# Designing a minibinder against a streptococcal universal stress protein

The binder covers an exposed strand edge of the Streptococcus universal stress protein, together with an adjoining helix and loop. This surface offers backbone groups for strand pairing, a hydrophobic patch and a border of charged side chains.

Target sequence: MTYQYKRILVGIDGSPQAEIALKKGIQIAINDKAELILAHVIDTRATQSVATLDGFVFEQLENEANRILKKYKELAQEKGLENVKSIIEFGNPKTLLATDIPEKENVDLIMLGATGLSTFERLLIGSSSEYIMRHAAVDILIVRK

Starting binder, 79 residues: DEAEEFIEFFLELFREDGDFNPEQVEYVRRGDLFGLHFPLSNGRLVVFELYEDEDGDEVLLIKRFENEEEVEEYLEELQ

Structure prediction before any mutation:
């Protein structure tokens, strides 16, 4: 099939948009028998200085990321998807989700979620989603609820 | 006019980087399916498809193709 996917990426940040993308991504991964890759990027661009954070703070950030990823991995498994992988990265969410992770993991579809009030208003998407739409080299599916 | 708002939104996303020539945009419309395709400055082609999927979700699919032959094959399969 020309549009059957094998490795599907969802960026997880706890937002409603990410949950919308996740739920559709799980459904597609089951239907296509694909691997679902859940990625959480700890954004280091906007911190005061990553160099001033000690190992305890980084451990706390990773623990919280693992808690969120475990929650969503369990949701995927509850719906019948076993082929689920979790990734934590530190850096720029825009470039990591648009290019770095897709290349390393051989992603062929990126899932994005959008929320909006009506057809008269612009779809509410995150700044990383806008960047991904412009710069990713793979297919993108945006779902709105 | 809803299609016009949709087109303007996505053209604006690509217009800022000089990625496309608006004279080369082609529309496809079939019932509820709306799509357009256009070449990027790097020679690749993008197809946007807005539709309601089998679960009732409104989805936008953005596909990238290496050449027009791939796009033509894809568009034939959409039928």
């Amino acid at each position: 099939m020309t549009y059957q996917y094998k490795r599907i990426l969802v960026g997880i940040d706890g937002s409603p948009q990410a949950e919308i993308a996740l739920k559709k991504g799980i459904q597609i991964a089951i239907n296509d028998k694909a691997e679902l890759i859940l990625a959480h990027v700890i954004d280091t661009r906007a911190t005061q200085s990553v160099a001033t954070l000690d190992g305890f703070v980084f451990e706390q950030l990773e623990n919280e990321a693992n808690r969120i990823l475990k929650k969503y991995k369990e949701l995927a498994q509850e719906k019948g998807l076993e082929n689920v992988k979790s990734i934590i990265e530190f850096g720029n969410p825009k470039t990591l989700l648009a290019t770095d992770i897709p290349e390393k993991e051989n992603v062929d579809l990126i899932m994005l979620g959008a929320t909006g009030l009506s057809t008269f208003e612009r779809l509410l998407i995150g700044s990383s989603s806008e960047y991904i739409m412009r710069h990713a080299a793979v297919d993108i599916l945006i779902v709105r609820k | 006019d809803e299609a016009e708002e949709f087109i303007e939104f996505f053209l604006e996303l690509f217009r800022e980087d000089g990625d496309f020539n608006p004279e080369q945009v082609e529309y496809v419309r079939r019932g509820d399916l709306f799509g357009l395709h256009f070449p990027l400055s790097n020679g690749r082609l993008v197809v946007f498809e807005l539709y309601e999927d089998e679960d009732g979700d409104e989805v936008l699919l953005i596909k990238r193709f290496e050449n027009e032959e791939e796009v033509e094959e894809y568009l034939e399969e959409l039928q």

All structures here are computed rather than measured, and each effect comes from comparing how a structure prediction model rates the interfaces.

Initially, binder strand 4 pairs with the target's I140, I142 and R144, while binder helix 1 lies over target I125, E130, M133 and R134. Each candidate carries mutations in the binder and is compared with the current lead, at first the starting design.

## The paired strand and the helix beside it

The first candidate, L61->P with K63->E, is predicted to be severely deleterious. In strand 4, L61 rests on target L141, and K63 forms a salt bridge with target D139 and a hydrogen bond to target Y5. The mutant cannot be placed reliably. Proline may distort the strand and glutamate may repel D139, but their effects cannot be separated.

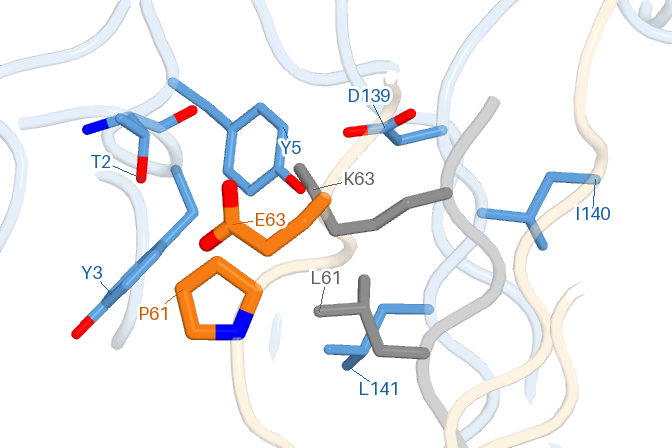
K63->E and L61->P laid onto the earlier pose near target Y5, D139 and L141, with old side chains gray, new ones orange and target residues blue. Only one of the repeated predictions is pictured each time, with dashes for its possible hydrogen bonds; the text follows the consensus of the predictions, so the two can differ.

With F9->Y and V59->I, computed binding goes up, and this candidate becomes the current lead. In helix 1, position 9 trades packing on target I125 and M133 for a hydrogen bond to target E130, while binder F10 picks up I125. In strand 4, I59 keeps valine's partners, target L141 and V143, and its extra carbon may fill that surface better.

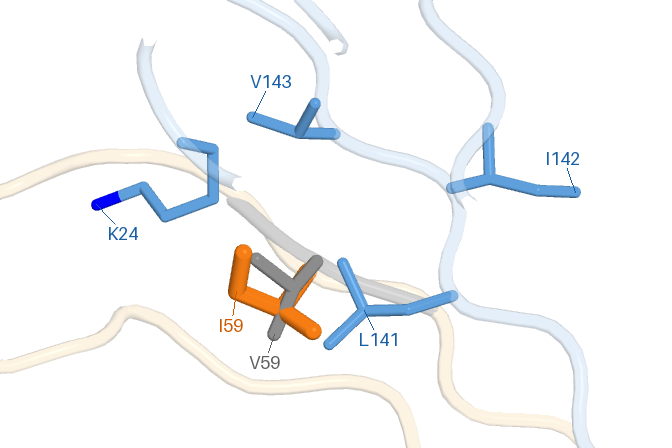
V59->I beside target K24, L141 and V143.

The combination F6->S, D17->H and D57->K is predicted to be neutral, so the lead stays. S6 exchanges packing on target L123 for a hydrogen bond to target R144. H17 replaces a salt bridge to target R134 with a hydrogen bond and packing. K57 still touches target V143, but the salt bridges from positions 55 and 57 to target K24 disappear. These ion pairs seem individually negotiable, or else the new contacts compensate.

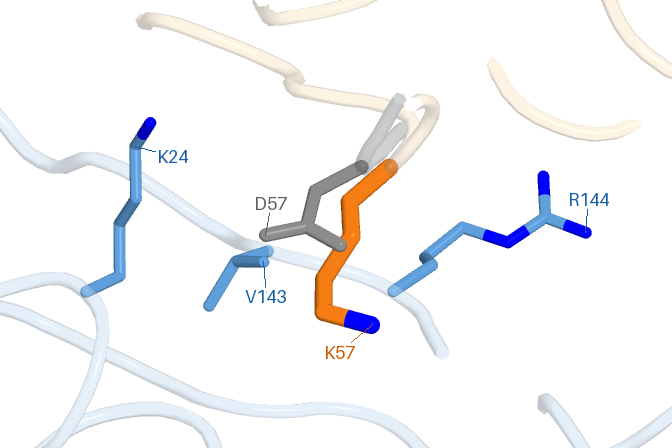
D57->K near target K24, V143 and R144.

A candidate bearing D53->N, E58->L and L61->Q ranks far worse and yields no trustworthy pose. In the lead, D53 of strand 3 pairs with target K24, E58 with target R144, and L61 lies against target Y3 and L141. Removing both charges while making a hydrophobic contact polar plausibly undermines the strand's docking.

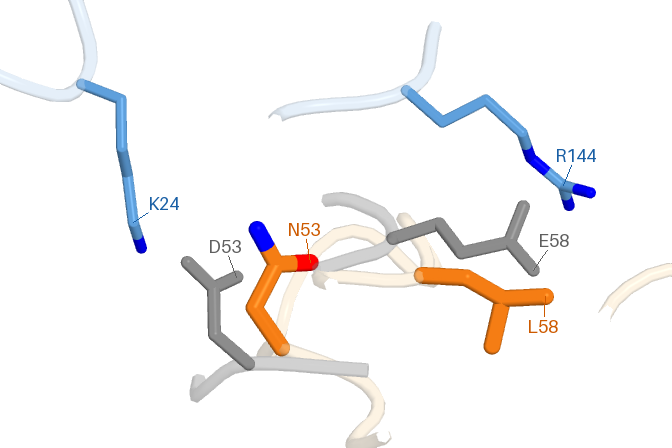
E58->L and D53->N with target K24 and R144.

## The rim of the interface

E16->R with R64->N leaves computed binding essentially unchanged, and neither is kept. E16 in helix 1 only grazes target R134; arginine reaches target E130 for a salt bridge but sits near R134's like charge. At the end of strand 4, N64 gives up arginine's hydrogen bonds to the backbone of target M133 and A136 and bonds to that of V138 instead. Gains and losses may cancel.

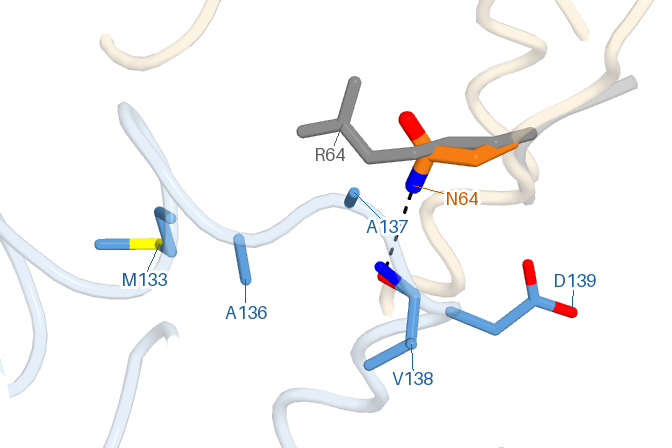
R64->N beside target M133, A136, A137, V138 and D139.

Next come E5->F, Y9->R and E54->R, which rank about level with the lead and do not replace it. F5 finds packing on target E121. R9 loses the hydrogen bond to target E130, loop residue R54 loses one to the backbone of target M1, and neither settles on a new partner. Those bonds therefore look dispensable in this setting.

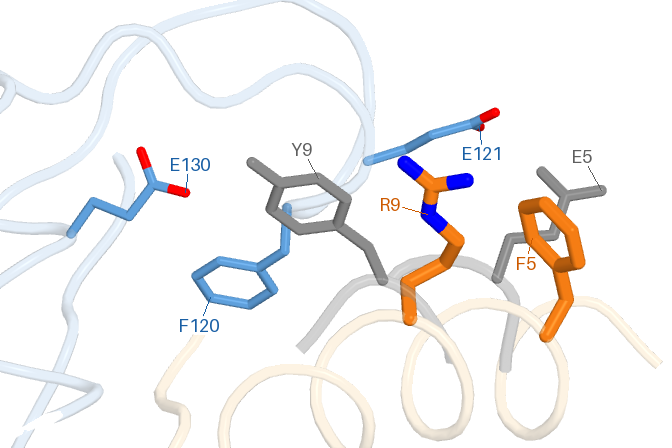
Y9->R and E5->F near target F120, E121 and E130.

The modelled interaction gets much weaker with F6->R, L13->W and D57->I, and no dependable complex emerges. In the lead, F6 covers target L123, L13 sits on target M133, and D57 pairs with target K24. Since positions 6 and 57 have already tolerated other changes, crowding by tryptophan is a reasonable suspect, though unproven.

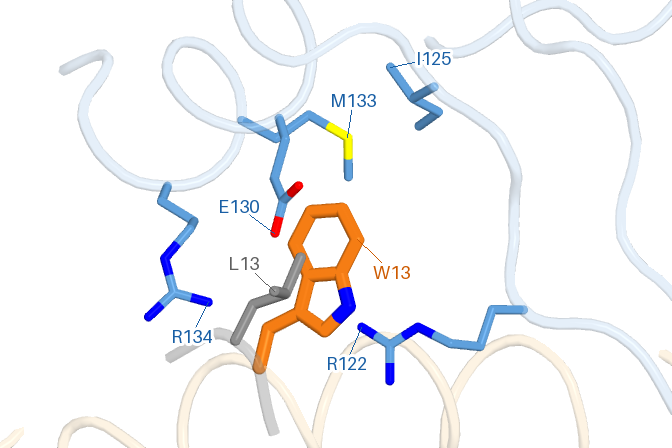
L13->W among target I125, E130, M133 and R134.

Together, E2->P, L33->R and L40->Y make no appreciable predicted difference, and the lead stands. P2 loses a faint contact with target S118 and T119. In strand 2, where neither leucine engages the target, R33 brushes target M1 and Y40 hydrogen-bonds to the backbone of target R134. Such peripheral additions appear to buy little.

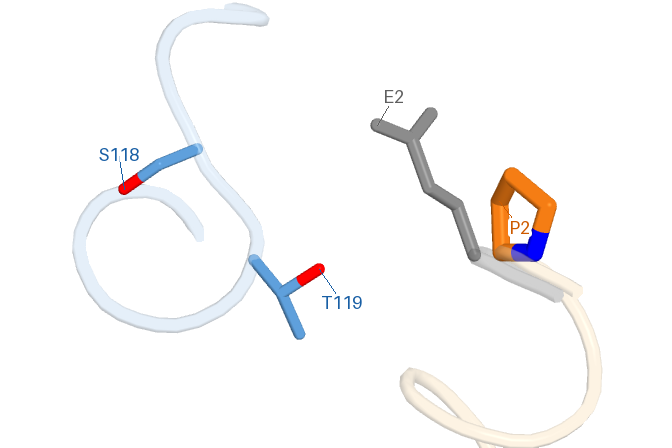
E2->P near target S118 and T119.

## Helix 1 and the scaffold behind the interface

The candidate with D1->S, F14->Y and V47->L is expected to be a much stronger binder and becomes the current lead. Position 14 in helix 1 goes from skimming target M133 to packing against it. Nearby, F6 gains target R144, L13 gains target E130, and Y9 swaps its E130 hydrogen bond for packing on target L123. The helix may be better seated. Positions 1 and 47 make no lasting target contact before or after, but could contribute through the fold, so tyrosine cannot take sole credit.

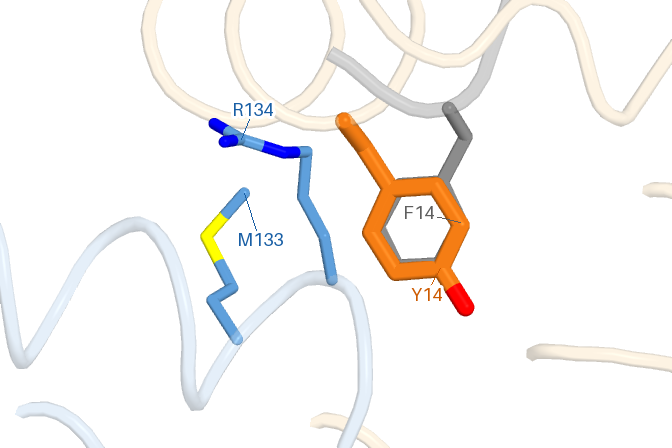
F14->Y beside target M133 and R134.

Computed binding goes down with G18->P and N21->Q, which are discarded. Neither loop position engages the target in either form, and Y14 even gains a hydrogen bond to the backbone of target M133. Contacts do not explain this result; proline might strain a turn that suits glycine.

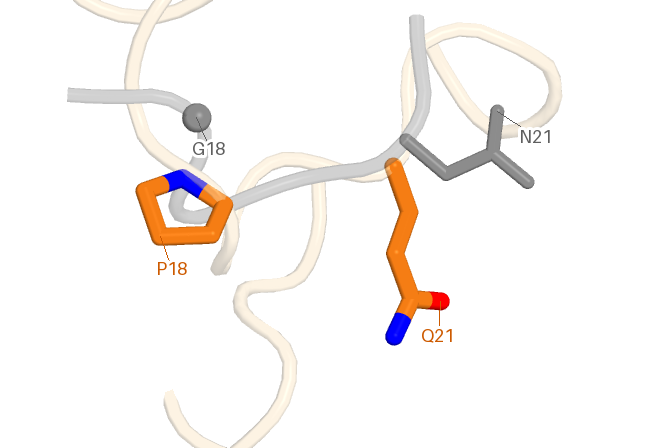
G18->P and N21->Q, with no target residue close enough to be drawn.

V46->L, L50->I and I62->V together rank worse than the lead. Positions 46 and 50, in strand 3, have no stable target partners with either side chain. V62 retains backbone pairing with target I140 but no longer reaches target M133, so the shorter side chain may leave a gap.

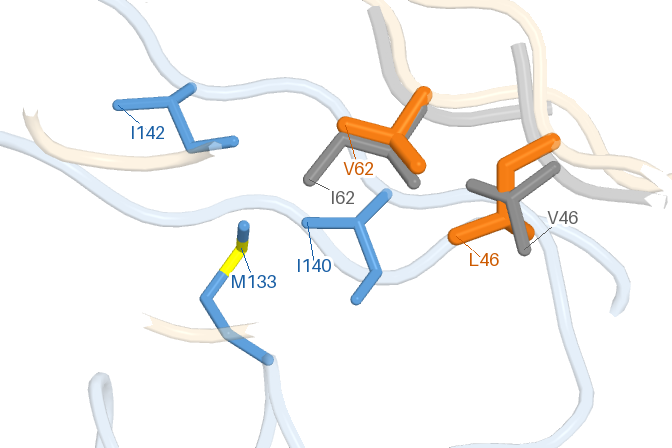
I62->V and V46->L, with target M133, I140 and I142.

## Strand 4 and its hydrophobic neighbors

L33->R, L36->I and L61->E are predicted to be deleterious as a set. The two strand 2 positions remain out of steady contact. E61 still touches target L141 but loses leucine's packing on target Y3. Because L33->R appeared earlier in a neutral candidate, a charge on this hydrophobic surface is a likelier cause, although L36->I may matter too.

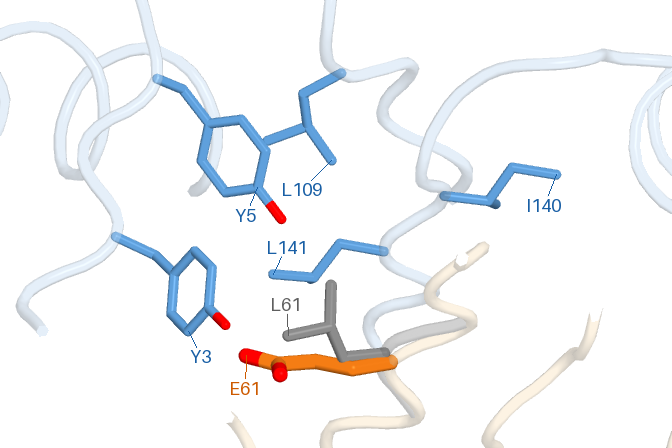
L61->E near target Y3, Y5, L109 and L141.

Computed binding falls steeply for F6->I, L13->W and L60->E. I6 leaves target L123 and R144 for R122, W13 adds target R134 to leucine's contacts, and binder F10 and Y14 lose target I125 and M133, respectively. E60 stays on target I142 and forms a salt bridge with R144, while binder E58 loses its own. Both candidates containing W13 fare badly, consistent with a bulky ring displacing the helix, but E60 also puts charge against a hydrophobic residue.

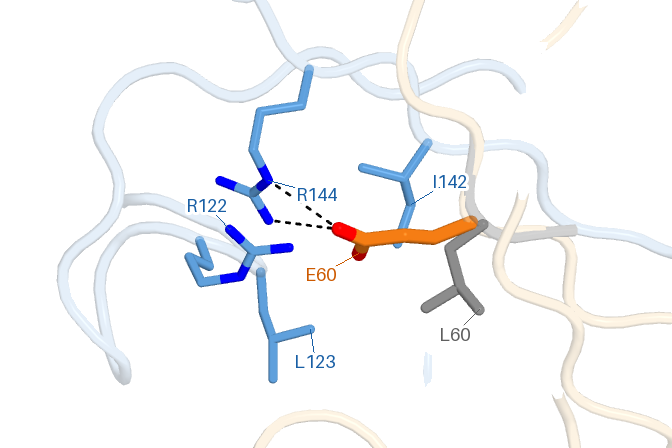
L60->E near target L123, I142 and R144.

L50->I and I62->V, now without the change at position 46, are again expected to give a weaker binder. I50 still has no target partner, and this time V62 keeps both its pairing with target I140 and its contact with target M133. Thus V46->L is not needed for a decline, and a lost M133 contact cannot be the whole explanation. Subtler packing changes, possibly within the binder, may be responsible.

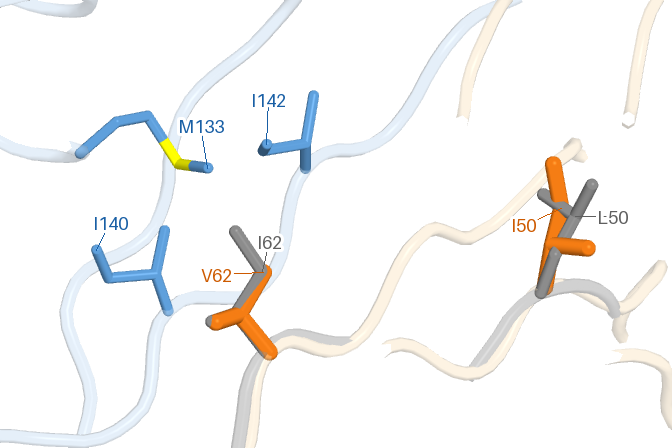
I62->V and L50->I, with target M133, I140 and I142.

The modelled interaction gets weaker with L60->M and I62->L. Backbone pairing survives, and M60 lies on target I142 as leucine does. However, L62 and binder Y14 both lose target M133, and binder F10 loses target I125. Side-chain shape seems to matter here even when hydrophobic character is preserved.

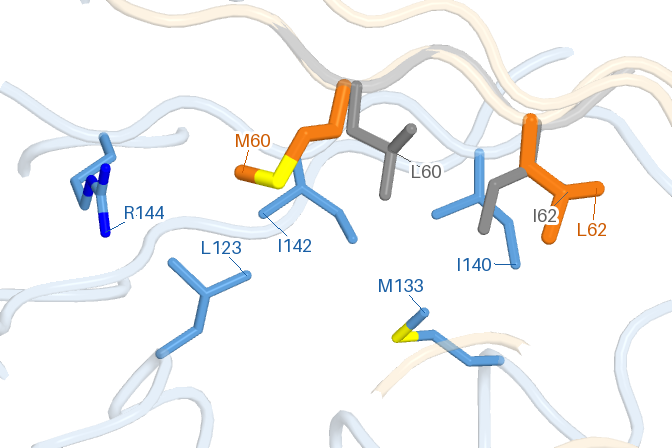
L60->M and I62->L near target L123, M133, I140 and I142.

A candidate combining E5->Q, Y14->H and L61->I ranks far worse. Q5, replacing a marginal contact, packs on target T119 and hydrogen-bonds to the backbone of target F120. I61 keeps target Y3 and L141. H14, however, only skims target M133, while Y9 and F10 lose target L123 and I125. The smaller, more polar ring may unseat helix 1, though it is not tested alone.

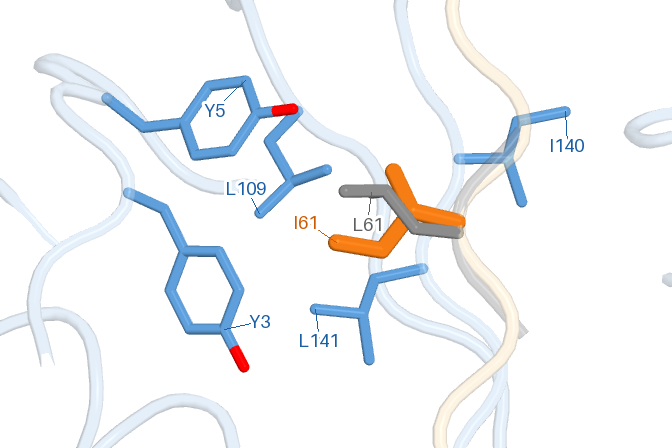
L61->I near target Y3, Y5, L109 and L141.

## The whole interface

The best design carries F9->Y and V59->I, followed by D1->S, F14->Y and V47->L. It ranks far better than the start, and its interface is predicted with confidence.

Final sequence: SEAEEFIEYFLELYREDGDFNPEQVEYVRRGDLFGLHFPLSNGRLVLFELYEDEDGDEILLIKRFENEEEVEEYLEELQ

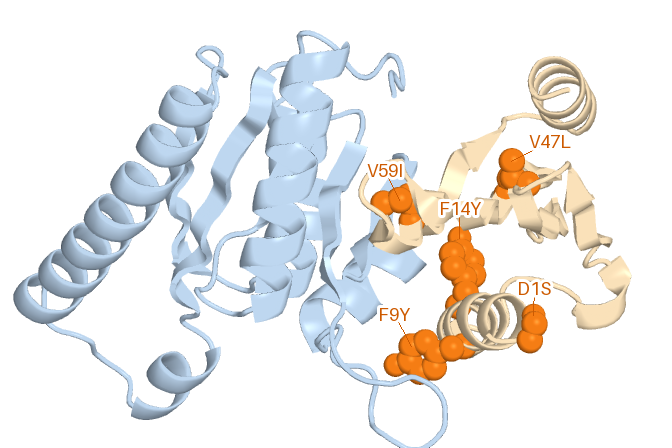
The final complex, with the target pale blue, the binder pale orange and side chains that differ from the start as orange spheres.

The predictions favor a binder whose strand pairs through positions 58, 60 and 62 with target R144, I142 and I140. Its central side chains are best kept hydrophobic and closely fitted: I59 on target L141 and V143, L60 on I142, L61 on Y3 and L141, and I62 on M133. Alongside, the favored helix lays aromatic residues at 6, 9 and 10 over target L123, with F10 also reaching I125, and places L13 and Y14 on target M133.

Around this core, the favored design offers acidic residues to target K24, R134 and R144, and K63 to target D139, although several rim contacts can be exchanged without predicted cost. Since mutations always come in groups, the cautions are inferences: avoid proline or polar side chains in the middle of strand 4, proline at 18, tryptophan at 13 and histidine at 14, and treat even conservative swaps at 50, 60 and 62 with care.